# Design review: a minibinder against an asterid DUF659 protein

The target was a DUF659 domain-containing protein from asterids, possibly a single domain of it.

Target sequence: MGAAKLLKEKRPSIFWTSCATHTINLMLEGIRALPRFKKILDQAKKLTIFIYAHHKTLAMMRSYTNKREIIKPGVTRFASAFLTLQSLSEKKEQLRHMFSSNEWEECKFFGKPKGIASYKTVTSVQFWSGVTQCLKVFSPLVKVLRMVDADWKP

The site was a largely hydrophobic, helical surface formed by two separate stretches of the chain.

Starting 65-residue binder: MNIEIVENLIKFLENLMAFVKADDDDDDDDDDDRRKLMAMIRSMLRILRRALARLRRRERRRRRR

The predicted pose of the binder on its target:
């Protein structure tokens, strides 16, 4: 029995943390395939991309939210998805006001497919309920990640 | 690993399990992937609950000393 093997057996916390992280990552991959989660994240992603893709919609969003930003979806990592959903949830009422405004009705995207899709997302009770539900599910995991990995903090 | 971390991981997995069960509105090809995810959740919960029990017993012994 080698000395290296004995040292590994005496440091089980290092090994356990690595195995837990690996297993959690596998579960996060499976979660992204779930139809309901995928739908909510997809709607949030498309809405955010649409707002940030056009000078007019971005200016409107900044006006209605008092210059608060939405966290853009990046690589499909868990922390990015959670932050995007959280930033949208914080601006729910302001976004609903924006898309119900005369400014929106006069915007050239009002009748366009992406504008219609964004309006439907922002006014959907099912979407916001789904956002809240996703945030509730992931909140304890985010707390753990903050305790263990300070590098992911902004 | 400490008690608070293990408690929050258990809470996450319990919330996730409820979410996966509520998302089951179709009996088609997705059932196999959903079953695999549920199996992973249950397996990890067993491990974490045993670890939590051991950590709590160790903490009680330390406080008595």
């Amino acid at each position: 029995m080698g000395a290296a093997k004995l040292l590994k057996e005496k440091r089980p916390s290092i090994f356990w943390t690595s195995c837990a992280t690996h297993t959690i990552n596998l579960m996060l991959e499976g979660i992204r395939a779930l139809p309901r989660f995928k739908k909510i994240l997809d709607q949030a992603k498309k809405l955010t991309i649409f707002i940030y893709a056009h000078h007019k919609t971005l200016a409107m969003m900044r006006s209605y939210t008092n210059k608060r930003e939405i966290i853009k979806p990046g690589v499909t990592r868990f922390a990015s998805a959670f932050l995007t959903l959280q930033s949208l949830s914080e601006k729910k009422e302001q976004l609903r006001h924006m898309f119900s405004s005369n400014e929106w009705e006069e915007c050239k995207f009002f009748g366009k497919p992406k504008g219609i899709a964004s309006y439907k997302t922002v006014t959907s009770v099912q979407f916001w309920s789904g956002v809240t539900q996703c945030l509730k599910v992931f909140s304890p995991l985010v707390k753990v990640l903050r305790m263990v990995d300070a590098d992911w903090k902004p | 690993m400490n008690i608070e971390i293990v408690e929050n991981l258990i809470k996450f997995l319990e919330n996730l399990m409820a979410f996966v069960k509520a998302d089951d509105d179709d009996d088609d090809d997705d059932d196999d992937d959903r079953r695999k995810l549920m199996a992973m959740i249950r397996s990890m919960l067993r491990i974490l609950r045993r670890a939590l029990a051991r950590l709590r017993r160790r903490e009680r012994r330390r406080r008595r000393r």

Binder helix 1 lay mainly along target Q133 to M147, while helix 2 met target residues between W16 and L34. Below, residues belong to the binder unless labelled as the target's. All structures and binding outcomes were computer predictions, not measurements.

## 1. M1->Q, F12->R, M44->V

Predicted affinity fell sharply with M1->Q, F12->R and M44->V, and no reliable complex emerged. F12 had rested against target V137, F138 and L141, a greasy patch probably ill suited to arginine's charge, although the other substitutions also altered contact residues.

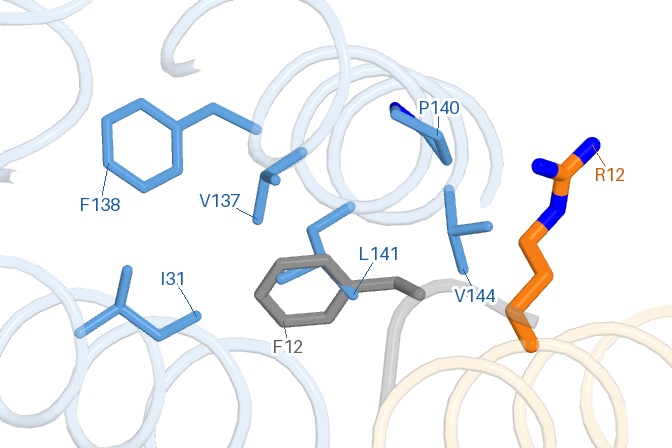
F12->R near target V137, F138 and L141, with the old side chain gray, the new one orange and target residues blue. In every panel, a dashed line is a polar contact in that particular model; the text counts only contacts that most of the models share.

## 2. F12->V, R34->V, I47->M

The variant with F12->V, R34->V and I47->M was expected to be a much weaker binder. It could not be placed with confidence. Both F12 and I47, a partner of target W16, kept their hydrophobic character, so altered shape may have mattered, as might losing the peripheral R34 charge.

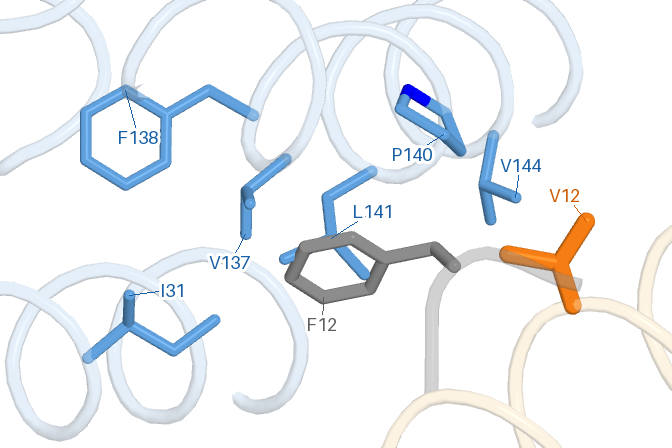
F12->V beside target V137, F138 and L141.

## 3. F12->Y, L37->Q, M40->F

Together, F12->Y, L37->Q and M40->F were expected to reduce affinity greatly. Y12 retained phenylalanine's contacts and hydrogen-bonded to the backbone of target M27. However, positions 37, 40 and 44 all lost their packing against that methionine, suggesting that helix 2 had loosened.

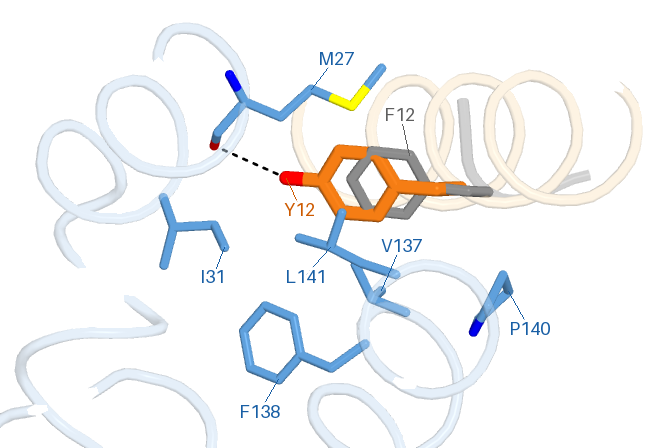
F12->Y among target M27, I31, V137 and F138.

## 4. E4->Q, L9->E, R34->Q

With E4->Q, L9->E and R34->Q, predicted affinity dropped steeply, and the binding mode became uncertain. E4 had formed a salt bridge with target K143, and L9 had covered target V144. Neutralizing the former and charging the latter were both plausible costs.

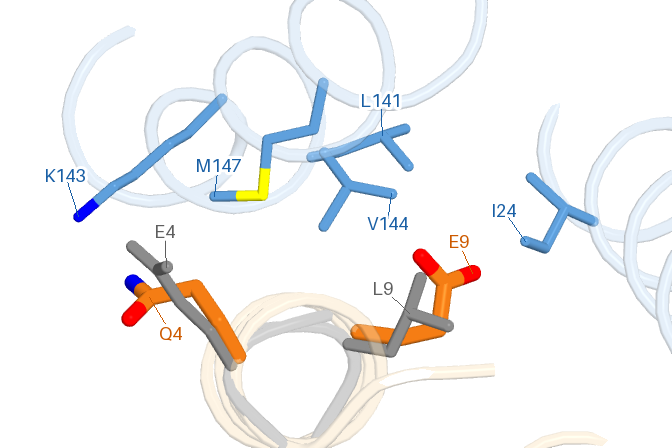
L9->E and E4->Q, overlaid on the parent's pose, near target K143, V144 and M147.

## 5. L9->F, K11->R, M40->H

Predicted affinity fell after L9->F, K11->R and M40->H. The larger F9 reached target L141 as well as V144, but R11 left target P140 and the more polar H40 lost target M27. The whole binder shifted, obscuring individual effects.

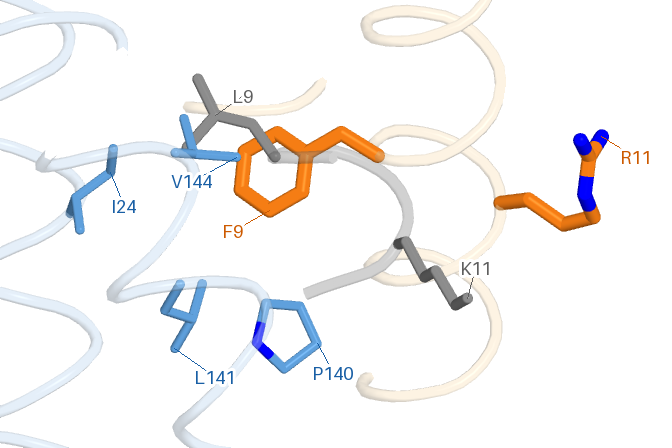
L9->F and K11->R with target P140, L141 and V144.

## 6. D33->K, A51->E, A53->R

The helix 2 substitutions D33->K, A51->E and A53->R were expected to enhance affinity, and this variant became the parent sequence. None of these positions touched the target consistently before or after, so contacts did not explain the gain. The redistributed charges may have stabilized the helix.

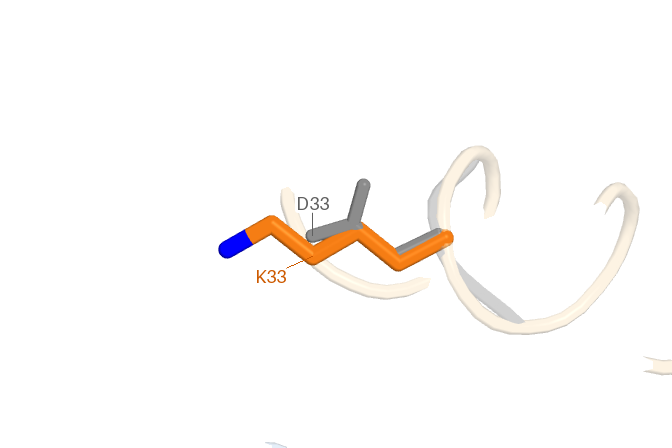
D33->K, with no target residue near enough to draw.

## 7. M1->T, E4->V, D30->Y

Predicted affinity held steady with M1->T, E4->V and D30->Y, which were not retained. V4 met target M147 as glutamate had, and position 1 stayed free. In the loop, Y30 spread over target A33, L34 and P35 without a net benefit.

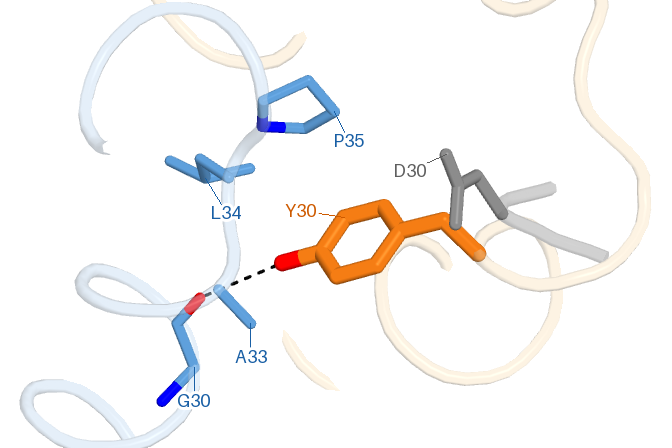
D30->Y alongside target A33, L34 and P35.

## 8. L13->A, D31->K, M44->F

Predicted affinity rose with L13->A, D31->K and M44->F, and all three entered the parent sequence. F44 kept methionine's contacts with target T23 and M27 and added target A20 and I24. A13 withdrew from target M27, which F12 and L16 now reached, while K31 made no lasting contact. The smaller alanine may have made room for the ring, but neither substitution was tested alone.

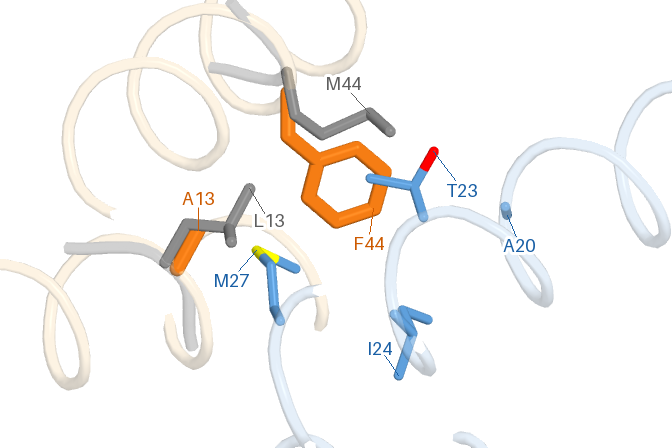
M44->F and L13->A facing target A20, T23, I24 and M27.

## 9. F19->L, A22->P, F44->R

Combining F19->L, A22->P and F44->R was expected to give a far weaker binder. L19 lost target L34, R36 and C134. R44 hydrogen-bonded to target H22 but gave up target A20 and I24. Reduced nonpolar coverage probably hurt, and proline may have disturbed the end of helix 1.

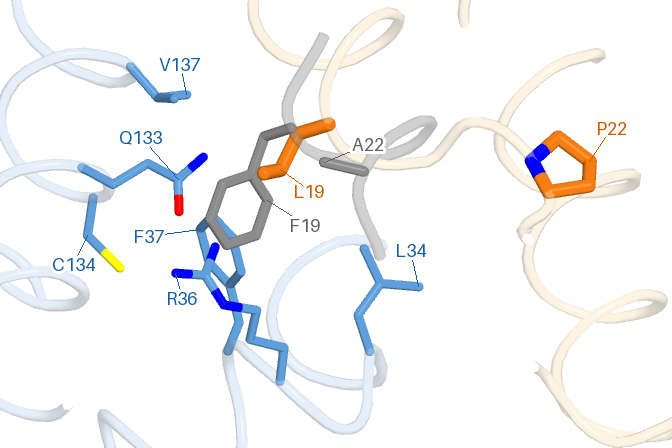
F19->L and A22->P near target L34, R36, F37 and C134.

## 10. I5->M, N8->Q, E14->T

I5->M, N8->Q and E14->T left predicted affinity about level, and the parent sequence stood. M5 exchanged target V144 for V148, while the longer Q8 picked up target V144, apparently a neutral trade. Position 14 remained outside the interface.

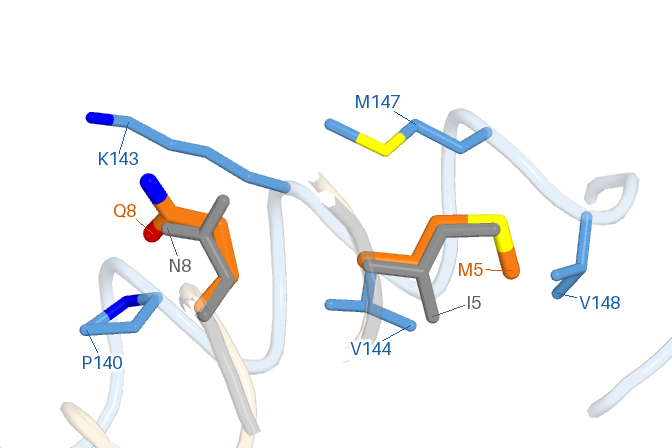
N8->Q and I5->M with target P140, V144, M147 and V148.

## 11. M1->E, L9->Y, F12->I

M1->E, L9->Y and F12->I brought a large fall in predicted affinity, leaving no dependable bound structure. Tyrosine may have crowded target V144, and branched isoleucine may have fitted poorly near target L141. Glutamate also replaced a nonpolar partner of target W16.

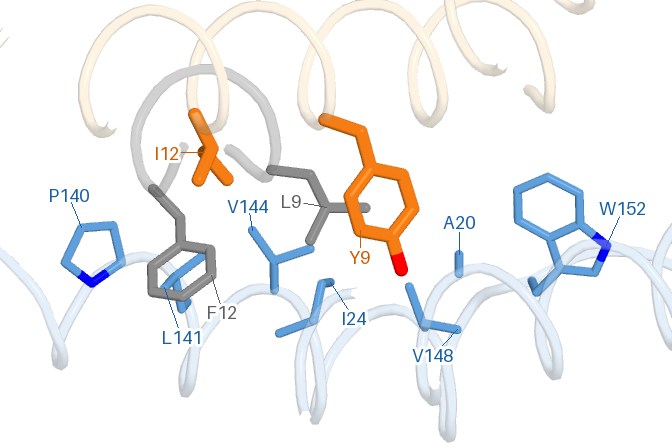
F12->I and L9->Y near target I24, L141 and V144.

## 12. I5->M, N8->Q, K11->L

The set I5->M, N8->Q and K11->L was expected to bind much like the parent sequence and was set aside. M5 kept only target M147, while Q8 spanned target P140, K143 and V144. L11 preserved lysine's contact with target P140, which apparently needed no charge.

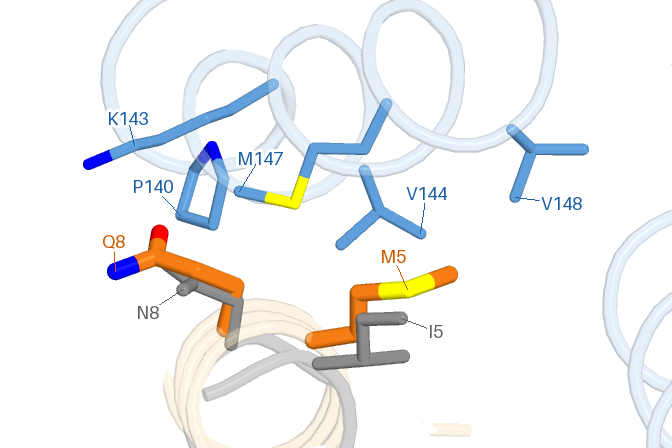
N8->Q and I5->M beside target P140, K143, V144 and M147.

## 13. N8->M, K11->R, R50->K

N8->M, K11->R and R50->K were expected to reduce affinity. M8 moved from target P140 to K143, V144 and M147, R11 stayed on target P140, and K50 remained unengaged. Elsewhere, I47 lost target W16. The new methionine packing apparently did not offset the losses.

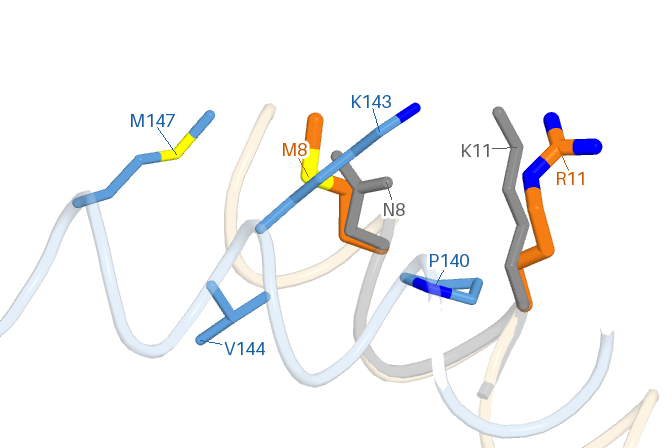
N8->M and K11->R near target P140, K143 and M147.

## 14. F12->Q, V20->D, E51->L

After F12->Q, V20->D and E51->L, predicted affinity plunged and the binder found no convincing placement. Polar glutamine probably suited the patch around target F138 poorly, while D20 introduced charge near target L34. E51, which touched target W16 in this parent sequence, was also gone.

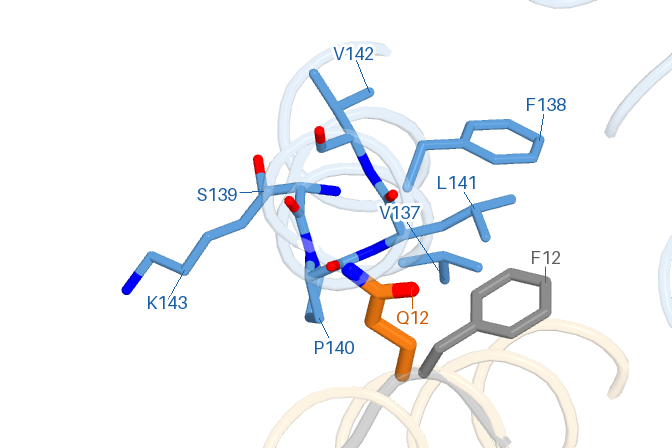
F12->Q, superimposed on the parent's pose, with target V137, F138 and L141.

## 15. I5->V, L9->I, N15->Q

The substitutions I5->V, L9->I and N15->Q were expected to reduce affinity substantially. V5 lost target M147, although I9 added target I24. Q15 lay against target P140 without asparagine's hydrogen bond to the backbone of target K136, suggesting that this bond depended on side-chain length.

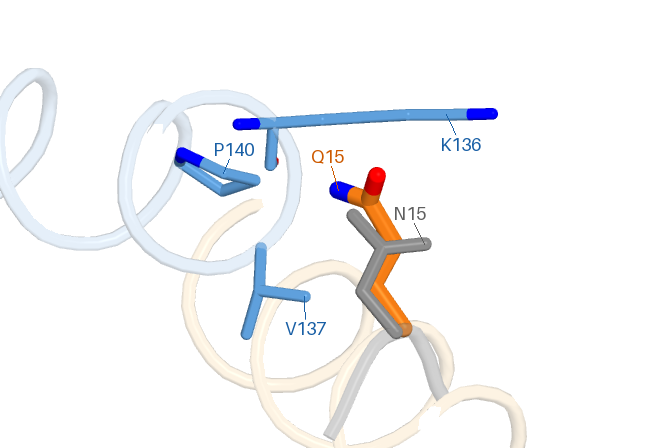
N15->Q beside target K136, V137 and P140.

## 16. M1->D, I5->V, L37->V

With M1->D, I5->V and L37->V, the design was expected to be a weaker binder. D1 left target W16, and nearby binder residues engaged target R11 and I14. V5 again lost target M147, and V37 lost target M27 and L34; both valines were probably too short.

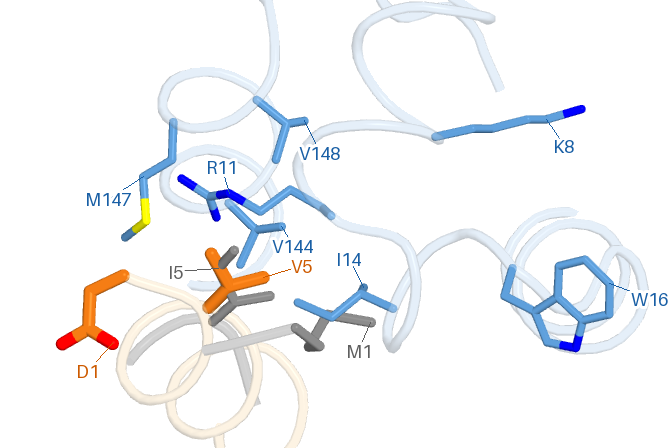
I5->V and M1->D near target R11, I14, W16 and V144.

## 17. F12->K, L16->K, M40->K

Predicted affinity fell heavily with F12->K, L16->K and M40->K, and no credible complex was modelled. All three original side chains had gathered around target M27. Burying several positive charges on that hydrophobic surface was probably too costly.

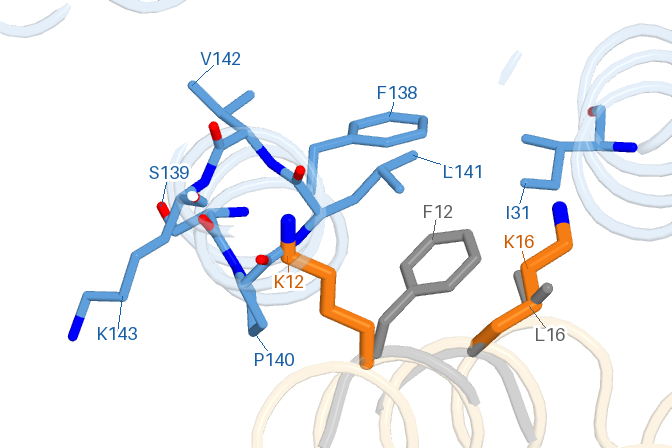
L16->K and F12->K, placed on the parent's pose, near target I31, F138 and L141.

## 18. K11->L, R34->K, A39->R

K11->L, R34->K and A39->R made little difference to predicted affinity and were not kept. L11 again covered target P140, K34 met target L34, and R39 had no stable partner. I47 lost target W16, suggesting that this contact was dispensable.

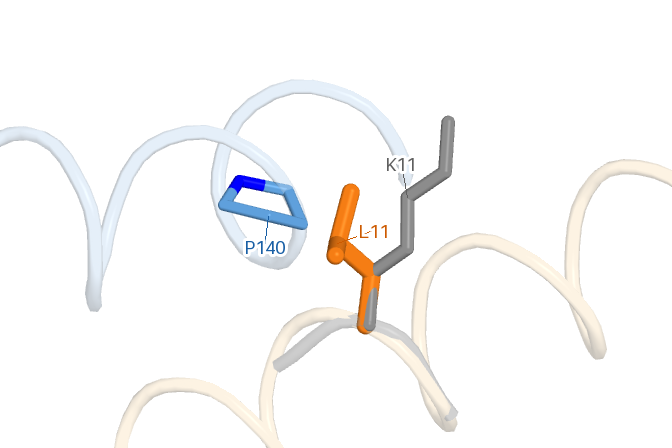
K11->L next to target P140.

## 19. M1->I, F12->A, L48->F

Predicted affinity was essentially unchanged by M1->I, F12->A and L48->F, so the parent sequence remained. A12 touched only target P140 and L141, I1 kept target W16, and F48 switched from target W16 to T23. L9 gained target I24 and F19 gained target I31, although other contacts lapsed. Repacking may have compensated for the missing ring at position 12.

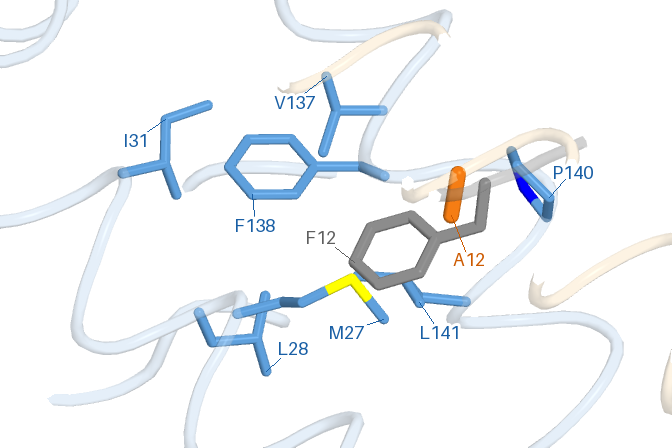
F12->A among target M27, F138, P140 and L141.

## What this target wants from a binder

The best design came from step 8 and carried L13->A, D31->K, D33->K, M44->F, A51->E and A53->R. Its interface was modelled confidently, and it was expected to be a stronger binder than the starting design.

Final sequence: MNIEIVENLIKFAENLMAFVKADDDDDDDDKDKRRKLMAMIRSFLRILRRELRRLRRRERRRRRR

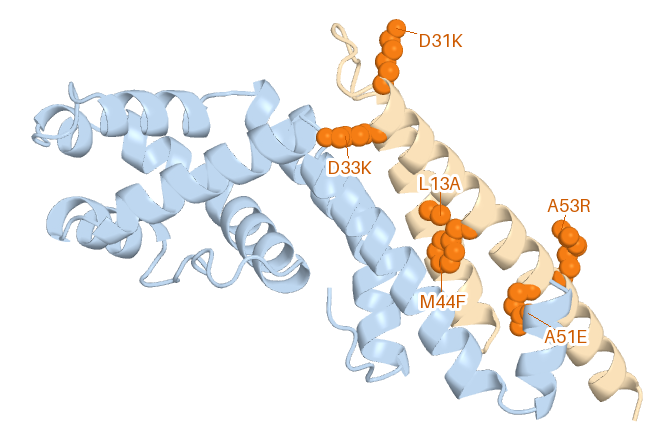
The final complex, with the target pale blue, the binder pale orange and side chains that differ from the start as orange spheres.

The predictions favored hydrophobic coverage from both helices. On helix 1, that meant I5 and L9 against target V144, F12 and L16 between target M27 and V137, and F19 beside target F37. On helix 2, it meant L37, M40 and F44 around target M27, with F44 accompanied by a small residue at position 13. N15 and D23 supplied short polar side chains for hydrogen bonds to the backbones of target K136 and R36.

Variants with charge at positions 9, 12, 16 or 44, valine at 5 or 37, or glutamine at 15 were disfavored. Phenylalanine was the safest choice at position 12, where alanine was the only replacement tolerated, and only in one combination. Because every step combined substitutions, these position-specific preferences remained inferences.